# Minibinder design against the surface polysaccharide biosynthesis protein M949_RS01915

A phenylalanine on one of the target's strands marked the site, the only aromatic residue in a patch of isoleucines, valines and glycines bordered by aspartates. The target was an M949_RS01915 family surface polysaccharide biosynthesis protein from Enterobacteriaceae, possibly a single domain of it, and the binder was a helical miniprotein of 89 residues.

Target sequence: MDQLKSVTVVKCKLIIAFTFILSQSIFASSEAFQKVWNDSSVKHILIIDKKLNVKKGDVSLLVKQITGNSNDWTLKDFVRNCDEDIKLDIITDSIEVDKILSDGVGTVLFANKIGCVGGIDPVTVKYFAFKNGVKYSLRGEEHIIVGSDSFGGEKAPGPDFNLKNDKTLLKYMMGKWDSIATTKVN

Starting binder: MSEKEREDLKKKYQSIFLIANYAKNGKADNLKALRKAVEEMDISEDTRKILLNLIDKSYELVKDKKKEKEREEFVKYMEGILRELKKLL

This is the structural model for those sequences.
């Protein structure tokens, strides 16, 4: 029973004619993360692709699942024209795949952080599930811990309509929320 | 960078993060408590002087309600310091 494959992290940087354009510095980059998982004999590929343009203050995040040659679903998020501190990152430890819940249904979970804020400010955390082609989300504020002090995340996170109507998934995602939404400042 | 230098940098980063947050949110008592902690903190004297100066300026700005704009600008200044320190961590 091979339910999970080794996680392959592919870090791709676009270096176009780096010898001839080094003077312009690289101000656009792309990072890709890939996870293979199986639902019985069906192979799925979860792809996470982040593109950053520091000069324009733009970042985009694409999360999609591929089965064979078909795209099962796509999630996009972005920040544009950020003149503060730009944030758009997948929370790697939030990524879960396969039959996570008692319903026996293949499910994909992941969270991101998103914001254009000052360097000390909590950002938005979005926690997603995809199950049977349906998107579920839980949204709230980052909880920042610095030593014995904490900031942000005082309100409970808010589920979307789909999540409100799936009590098992809601309970699971709410149970994971504190771990996912907490950032410890080193 | 040595372990001692890295630890000094981490304490500097954490302390400035707290100072900026307390200044932003008007936490004068927290600034006073942090000042006492920094006086005894295991950090370099250069780092201590920087932290005490940031705390003292922050406290002054928090206590004077007429300096709201200056306080906001000082918070942004400290956020800039945090961005530069992050590159070293």
């Amino acid at each position: 029973m091979d339910q999970l494959k080794s996680v392959t992290v592919v870090k791709c940087k676009l270096i176009i004619a780096f010898t001839f354009i080094l003077s312009q510095s690289i101000f656009a980059s792309s990072e890709a993360f890939q996870k293979v998982w199986n639902d019985s004999s069906v192979k799925h590929i979860l792809i996470i692709d982040k593109k950053l343009n520091v000069k324009k203050g733009d970042v985009s995040l694409l999360v999609k699942q591929i089965t064979g040659n078909s795209n099962d679903w796509t999630l996009k998020d972005f920040v544009r024209n950020c003149d503060e501190d730009i944030k758009l990152d997948i929370i790697t430890d939030s990524i879960e795949v396969d039959k996570i819940l008692s319903d026996g249904v293949g499910t994909v979970l992941f969270a991101n952080k998103i914001g254009c804020v000052g360097g000390i400010d909590p950002v938005t955390v979005k926690y997603f599930a995809f199950k049977n082609g349906v998107k579920y989300s839980l949204r709230g504020e980052e909880h920042i811990i610095v030593g014995s002090d904490s900031f942000g995340g005082e309100k409970a996170p808010g589920p979307d309509f789909n999540l409100k109507n799936d009590k098992t998934l809601l309970k699971y995602m709410m149970g994971k929320w504190d771990s996912i939404a907490t950032t410890k400042v080193n | 960078m040595s372990e001692k230098e890295r630890e000094d940098l981490k304490k500097k980063y954490q302390s400035i993060f707290l100072i900026a947050n307390y200044a932003k949110n008007g936490k004068a008592d927290n600034l006073k408590a942090l000042r006492k902690a920094v006086e005894e903190m295991d950090i370099s004297e250069d780092t201590r002087k920087i932290l005490l100066n940031l705390i003292d300026k922050s406290y002054e700005l928090v206590k004077d309600k007429k300096k709201e704009k200056e306080r906001e600008e000082f918070v942004k200044y400290m956020e800039g310091i945090l961005r530069e320190l992050k590159k070293l961590l």

All structures and changes in binding described here were predicted, not measured.

In the starting model, binder helix 1 lay across target I120, I144, V146, F151 and V185, while helix 4 met target D85 and the loop from G118 to D121. Each candidate was made from the working design, the best one up to that point, and compared with it. All mutations were in the binder.

(1) K10R replaced a helix 1 lysine that only grazed target N186. Predicted binding was essentially unchanged, so the starting binder remained the working design. The arginine rested more fully against N186, but this peripheral contact apparently added little.

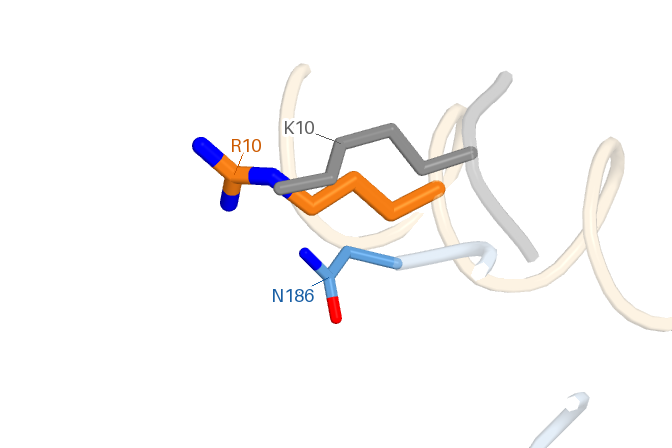
K10R beside target N186, with the old side chain in gray, the new one in orange and target residues in blue. In every panel, a dashed line is a polar contact in that particular model; the text counts only contacts that most of the models share.

(2) F17N changed the helix 1 phenylalanine that sat against target I120, I144, V146, F151 and V185. The candidate was predicted to bind far worse and was dropped. It could not be placed reliably on the target, probably because a small polar amide could not cover the hydrophobic patch as the ring had.

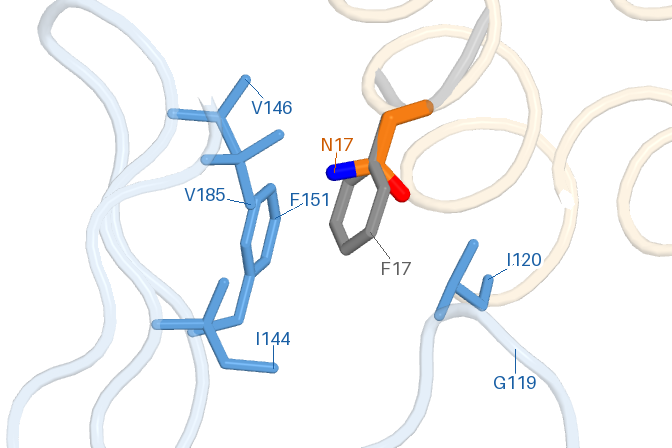
F17N laid onto the earlier design's pose, among target I120, I144, V146, F151 and V185.

(3) N21H exchanged a helix 1 asparagine that touched target F151. It came out about level in the prediction and was not kept. The histidine also met F151, while binder L18 lost its contact with that ring, so any gain may have been offset.

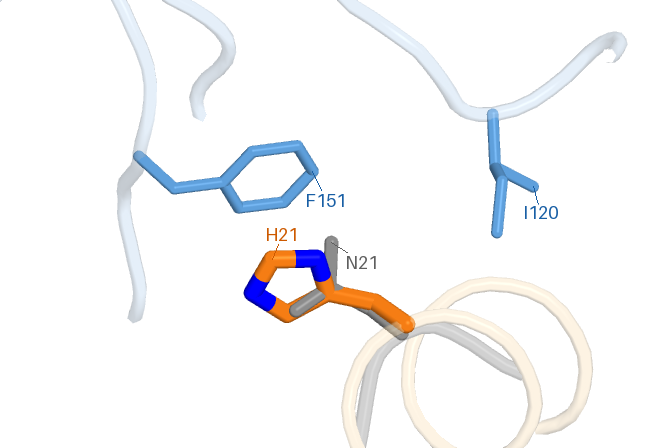
N21H with target I120 and F151.

(4) N21H was paired with K67L, altering both the asparagine next to target F151 and a loop lysine with no lasting target contact. The pair performed about the same as the working design in silico and was set aside. H21 again met F151 while binder L18 lost it, and binder Q14 lost its hydrogen bond to the backbone of target N186. L67 stayed off the interface and seemed to contribute little.

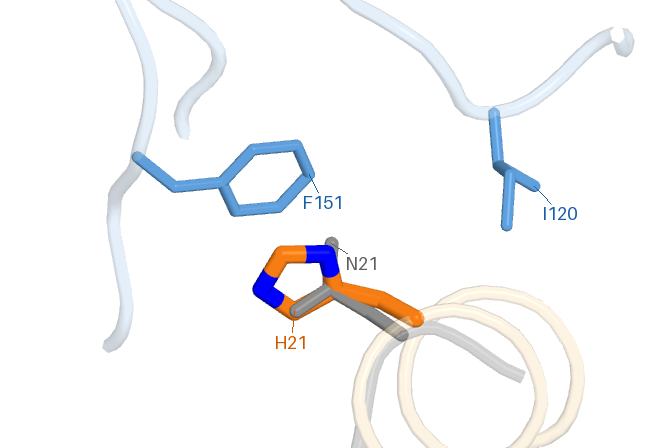
N21H with target I120 and F151 nearby.

(5) Y13M and F17L replaced two helix 1 rings, the tyrosine lying on target V185 and the phenylalanine at the center of the hydrophobic patch. Together they were predicted to impair binding severely, and neither was kept. No dependable binding arrangement emerged. Leucine may have been too small to stand in for F17, though the loss could not be divided between the two mutations.

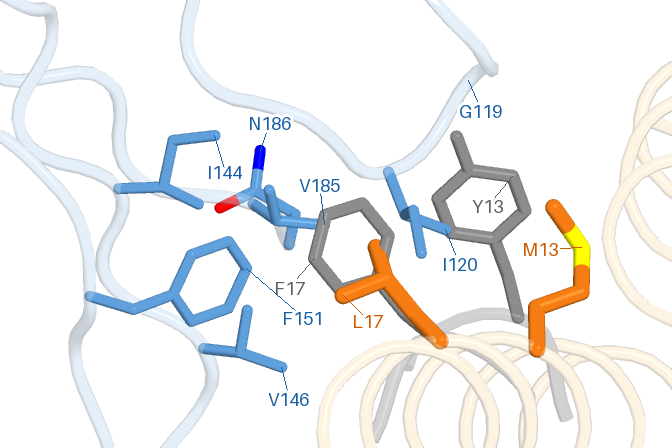
Y13M and F17L among target I120, I144, V146, F151 and V185.

(6) R83M exchanged the helix 4 arginine that lay against target D85 and formed a salt bridge with it. The candidate came out far behind in the prediction and was discarded. Its position on the target was uncertain. Methionine was long but uncharged, which suggested that the positive charge opposite D85 mattered.

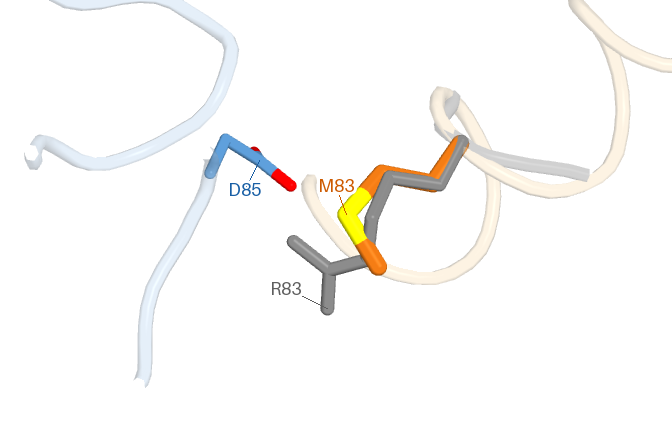
R83M laid onto the earlier design's pose, beside target D85.

(7) N25H altered a helix 1 residue that made no consistent contact with the target. The prediction hardly moved, and the working design stood. The histidine found no partner either, which probably explained the indifference.

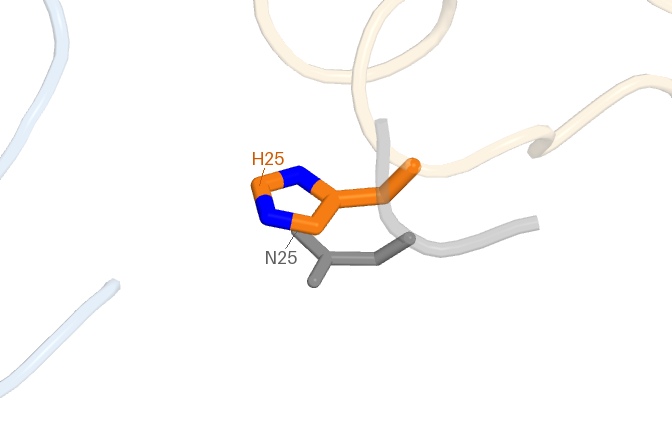
N25H, with no target residue near enough to draw.

(8) F74H replaced a helix 4 phenylalanine that did not engage the target. Predicted binding was about the same, and the mutation was not adopted. H74 also stayed clear, and the loss of binder Q14's hydrogen bond to target N186 had no evident cost.

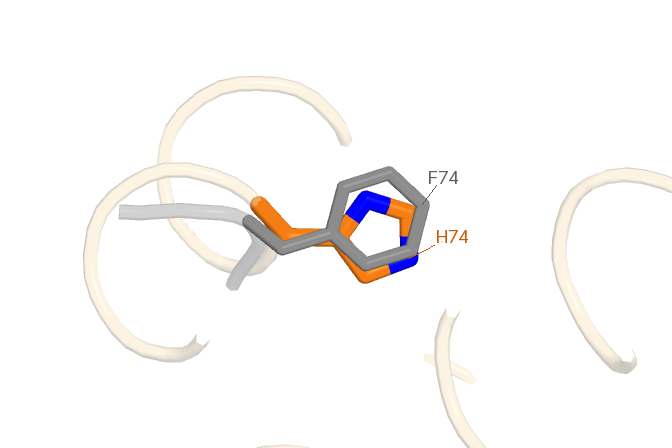
F74H, with no target residue within drawing range.

(9) Y22F removed the hydroxyl from a helix 1 tyrosine that hydrogen-bonded to target D149 and leaned on both D149 and F151. The candidate roughly tied in silico and was not retained. F22 kept only the F151 contact, and binder Q14 again lost its bond to target N186. The bond to D149 seemed dispensable, perhaps because water could satisfy the aspartate equally well.

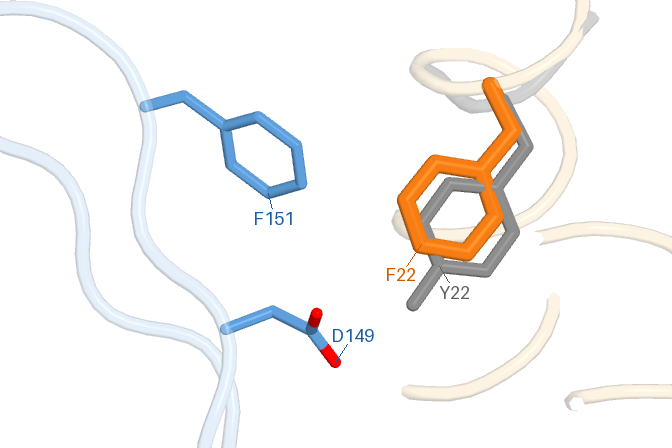
Y22F with target D149 and F151.

(10) Q14N and L18Y changed neighboring turns of helix 1. Q14 had touched target V146 and N186 and hydrogen-bonded to the backbone of V185 and N186, while L18 had met target V146, D149 and F151. The pair underperformed by a wide margin in silico and was dropped. The model gave no trustworthy placement. A shorter amide may have fallen short of the backbone, or tyrosine may have crowded the strands, but neither mutation was tested alone.

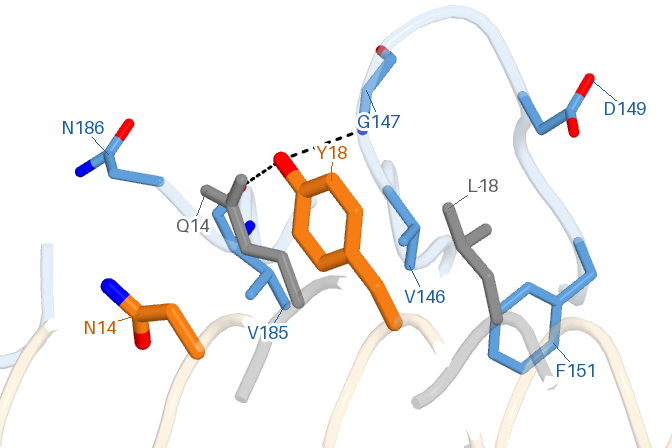
Q14N and L18Y with target V146, D149, F151, V185 and N186.

(11) L82M replaced a helix 4 leucine that only brushed target I120. It was predicted to bind far worse, and the leucine stayed. The complex could not be modeled with confidence, and so slight an original contact did not explain the loss. L82 may have supported the binder's own helical packing.

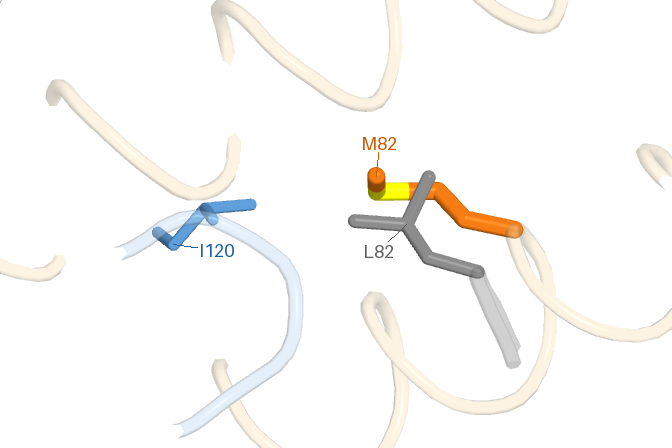
L82M beside target I120.

(12) Q14I and N21M put nonpolar side chains in place of two helix 1 amides, the glutamine bonded to the backbone of target V185 and N186 and the asparagine touching target F151. The candidate outperformed the starting binder in silico and became the working design. I14 rested on N186 without those hydrogen bonds, and M21 reached target I120 as well as F151. Binder R83 no longer packed against target D85 but kept its salt bridge. Added hydrophobic coverage probably helped, although this comparison could not credit either mutation alone.

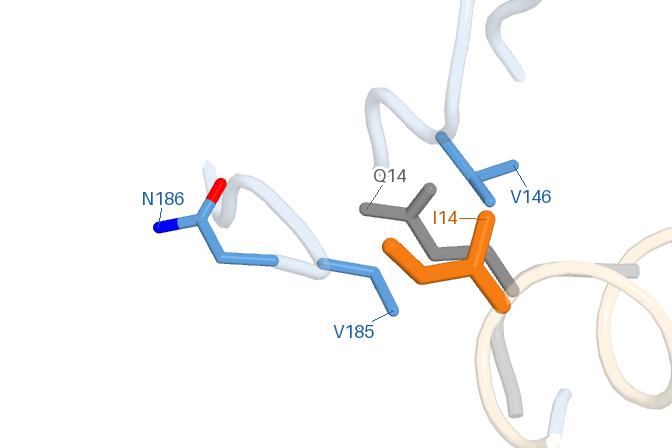
Q14I with target V146, V185 and N186.

(13) I14Q and M21A replaced the isoleucine against target N186 and the methionine spanning target I120 and F151. The pair came out behind in the prediction, so I14 and M21 were retained. The restored glutamine touched target V146 without recovering its backbone hydrogen bonds, and alanine reached only F151. Lost packing at either position could have been responsible.

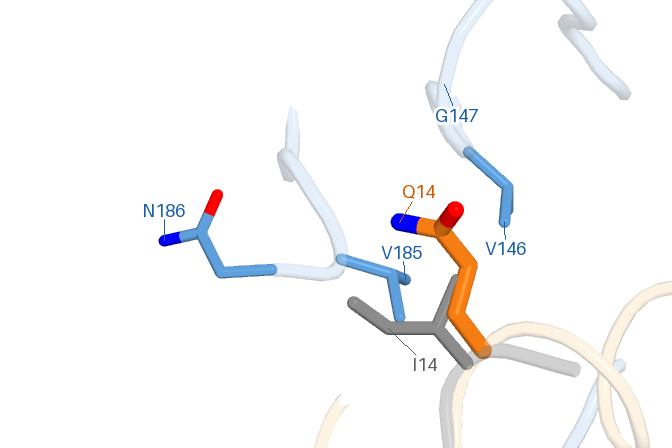
I14Q with target V146, G147, V185 and N186.

(14) L82H placed a polar ring at the helix 4 position that grazed target I120. Predicted binding was far worse, and the mutation was rejected. H82 made the same marginal contact, but binder A20 lost touch with I120 and binder E79 lost its hydrogen bond to the backbone of target G119. Since methionine had also fared poorly here, leucine's particular shape probably helped position the helices against this loop.

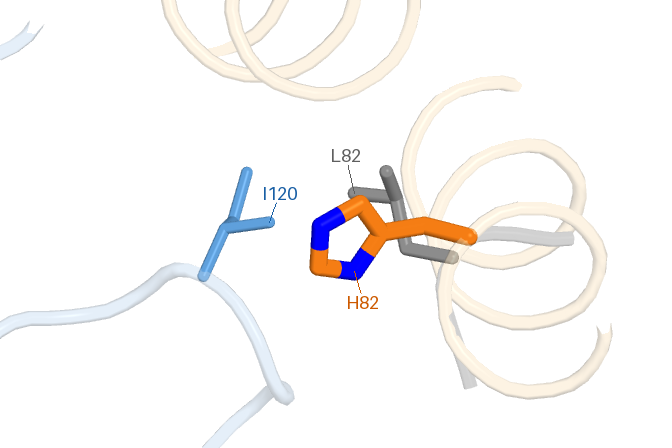
L82H next to target I120.

(15) L18K introduced a charge at the helix 1 leucine, which now lay against only target V146. It was predicted to impair binding and was not carried forward. The lysine still met V146 but formed no salt bridge with nearby target D149, so it probably brought an unpaired charge to a nonpolar surface.

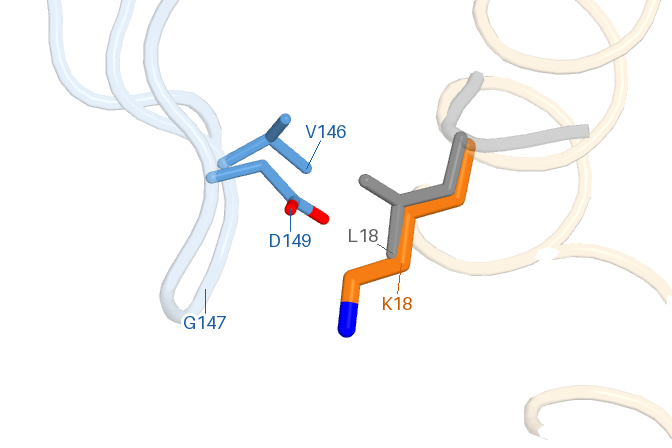
L18K with target V146, G147 and D149.

(16) N30V and R83F replaced a helix 2 asparagine that skimmed target D149 and the helix 4 arginine paired with target D85. The candidate underperformed heavily in silico and was set aside. Neither new side chain held a contact with the target. The missing salt bridge was the likelier cause, given the R83M result, though a contribution from N30V could not be excluded.

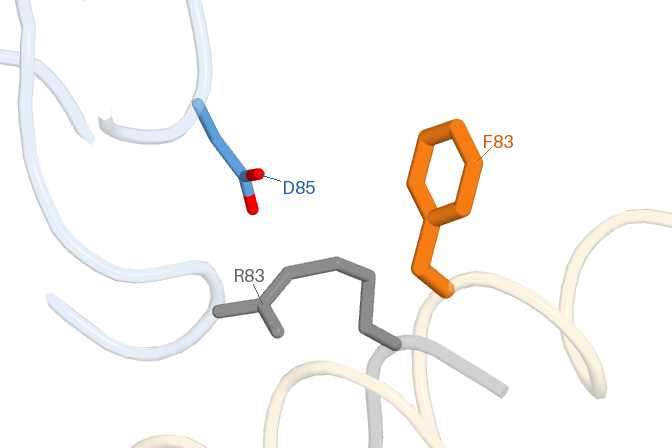
R83F beside target D85.

(17) M21H exchanged the helix 1 methionine that lay against target I120 and F151. It was predicted to improve binding, and the candidate became the working design. H21 touched only F151, while binder F17 regained a contact with that ring. The flat imidazole may have let both side chains settle around F151. Histidine had been neutral alongside Q14, so its benefit appeared to depend on I14.

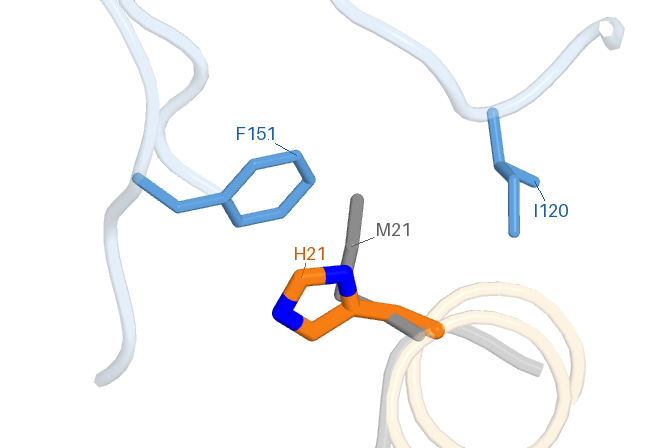
M21H with target I120 and F151.

The best design overall was candidate 17, which differed from the starting binder by Q14I and N21H. It was predicted to bind far better than the start, and its interface was modeled with confidence.

Final binder: MSEKEREDLKKKYISIFLIAHYAKNGKADNLKALRKAVEEMDISEDTRKILLNLIDKSYELVKDKKKEKEREEFVKYMEGILRELKKLL

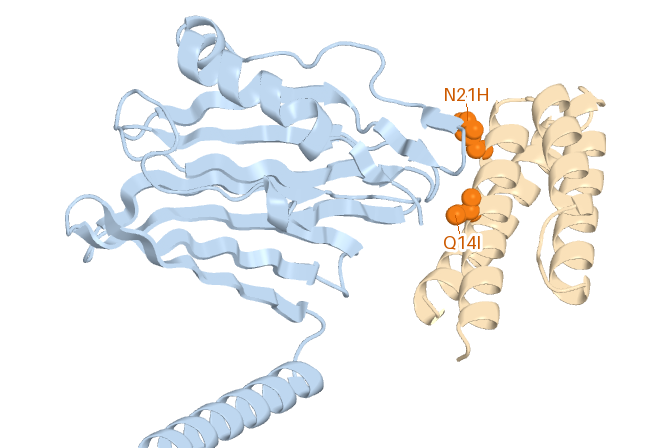
The final complex, with the target in pale blue, the binder in pale orange and the Q14I and N21H side chains as orange spheres.

The predictions favored a helix that covered the target's hydrophobic patch, with a large aromatic ring at binder F17 and a nonpolar L18 against target V146. Binder Y13 and A20 extended that cover over target V185 and I120. The best pairing at the edges was binder I14 against target N186 with binder H21 against target F151, while the hydroxyl of binder Y22 was optional. On helix 4, the predictions favored a positive R83 opposite target D85 and leucine at position 82. Binder K24 formed a salt bridge with target D121, and binder E79 bonded to the backbone of target G119, but neither was varied. The predictions disfavored a small polar residue at 17, lysine at 18, methionine or histidine at 82, and loss of the charge at 83. The mutations tried at binder positions 10, 25, 67 and 74 offered no predicted gain.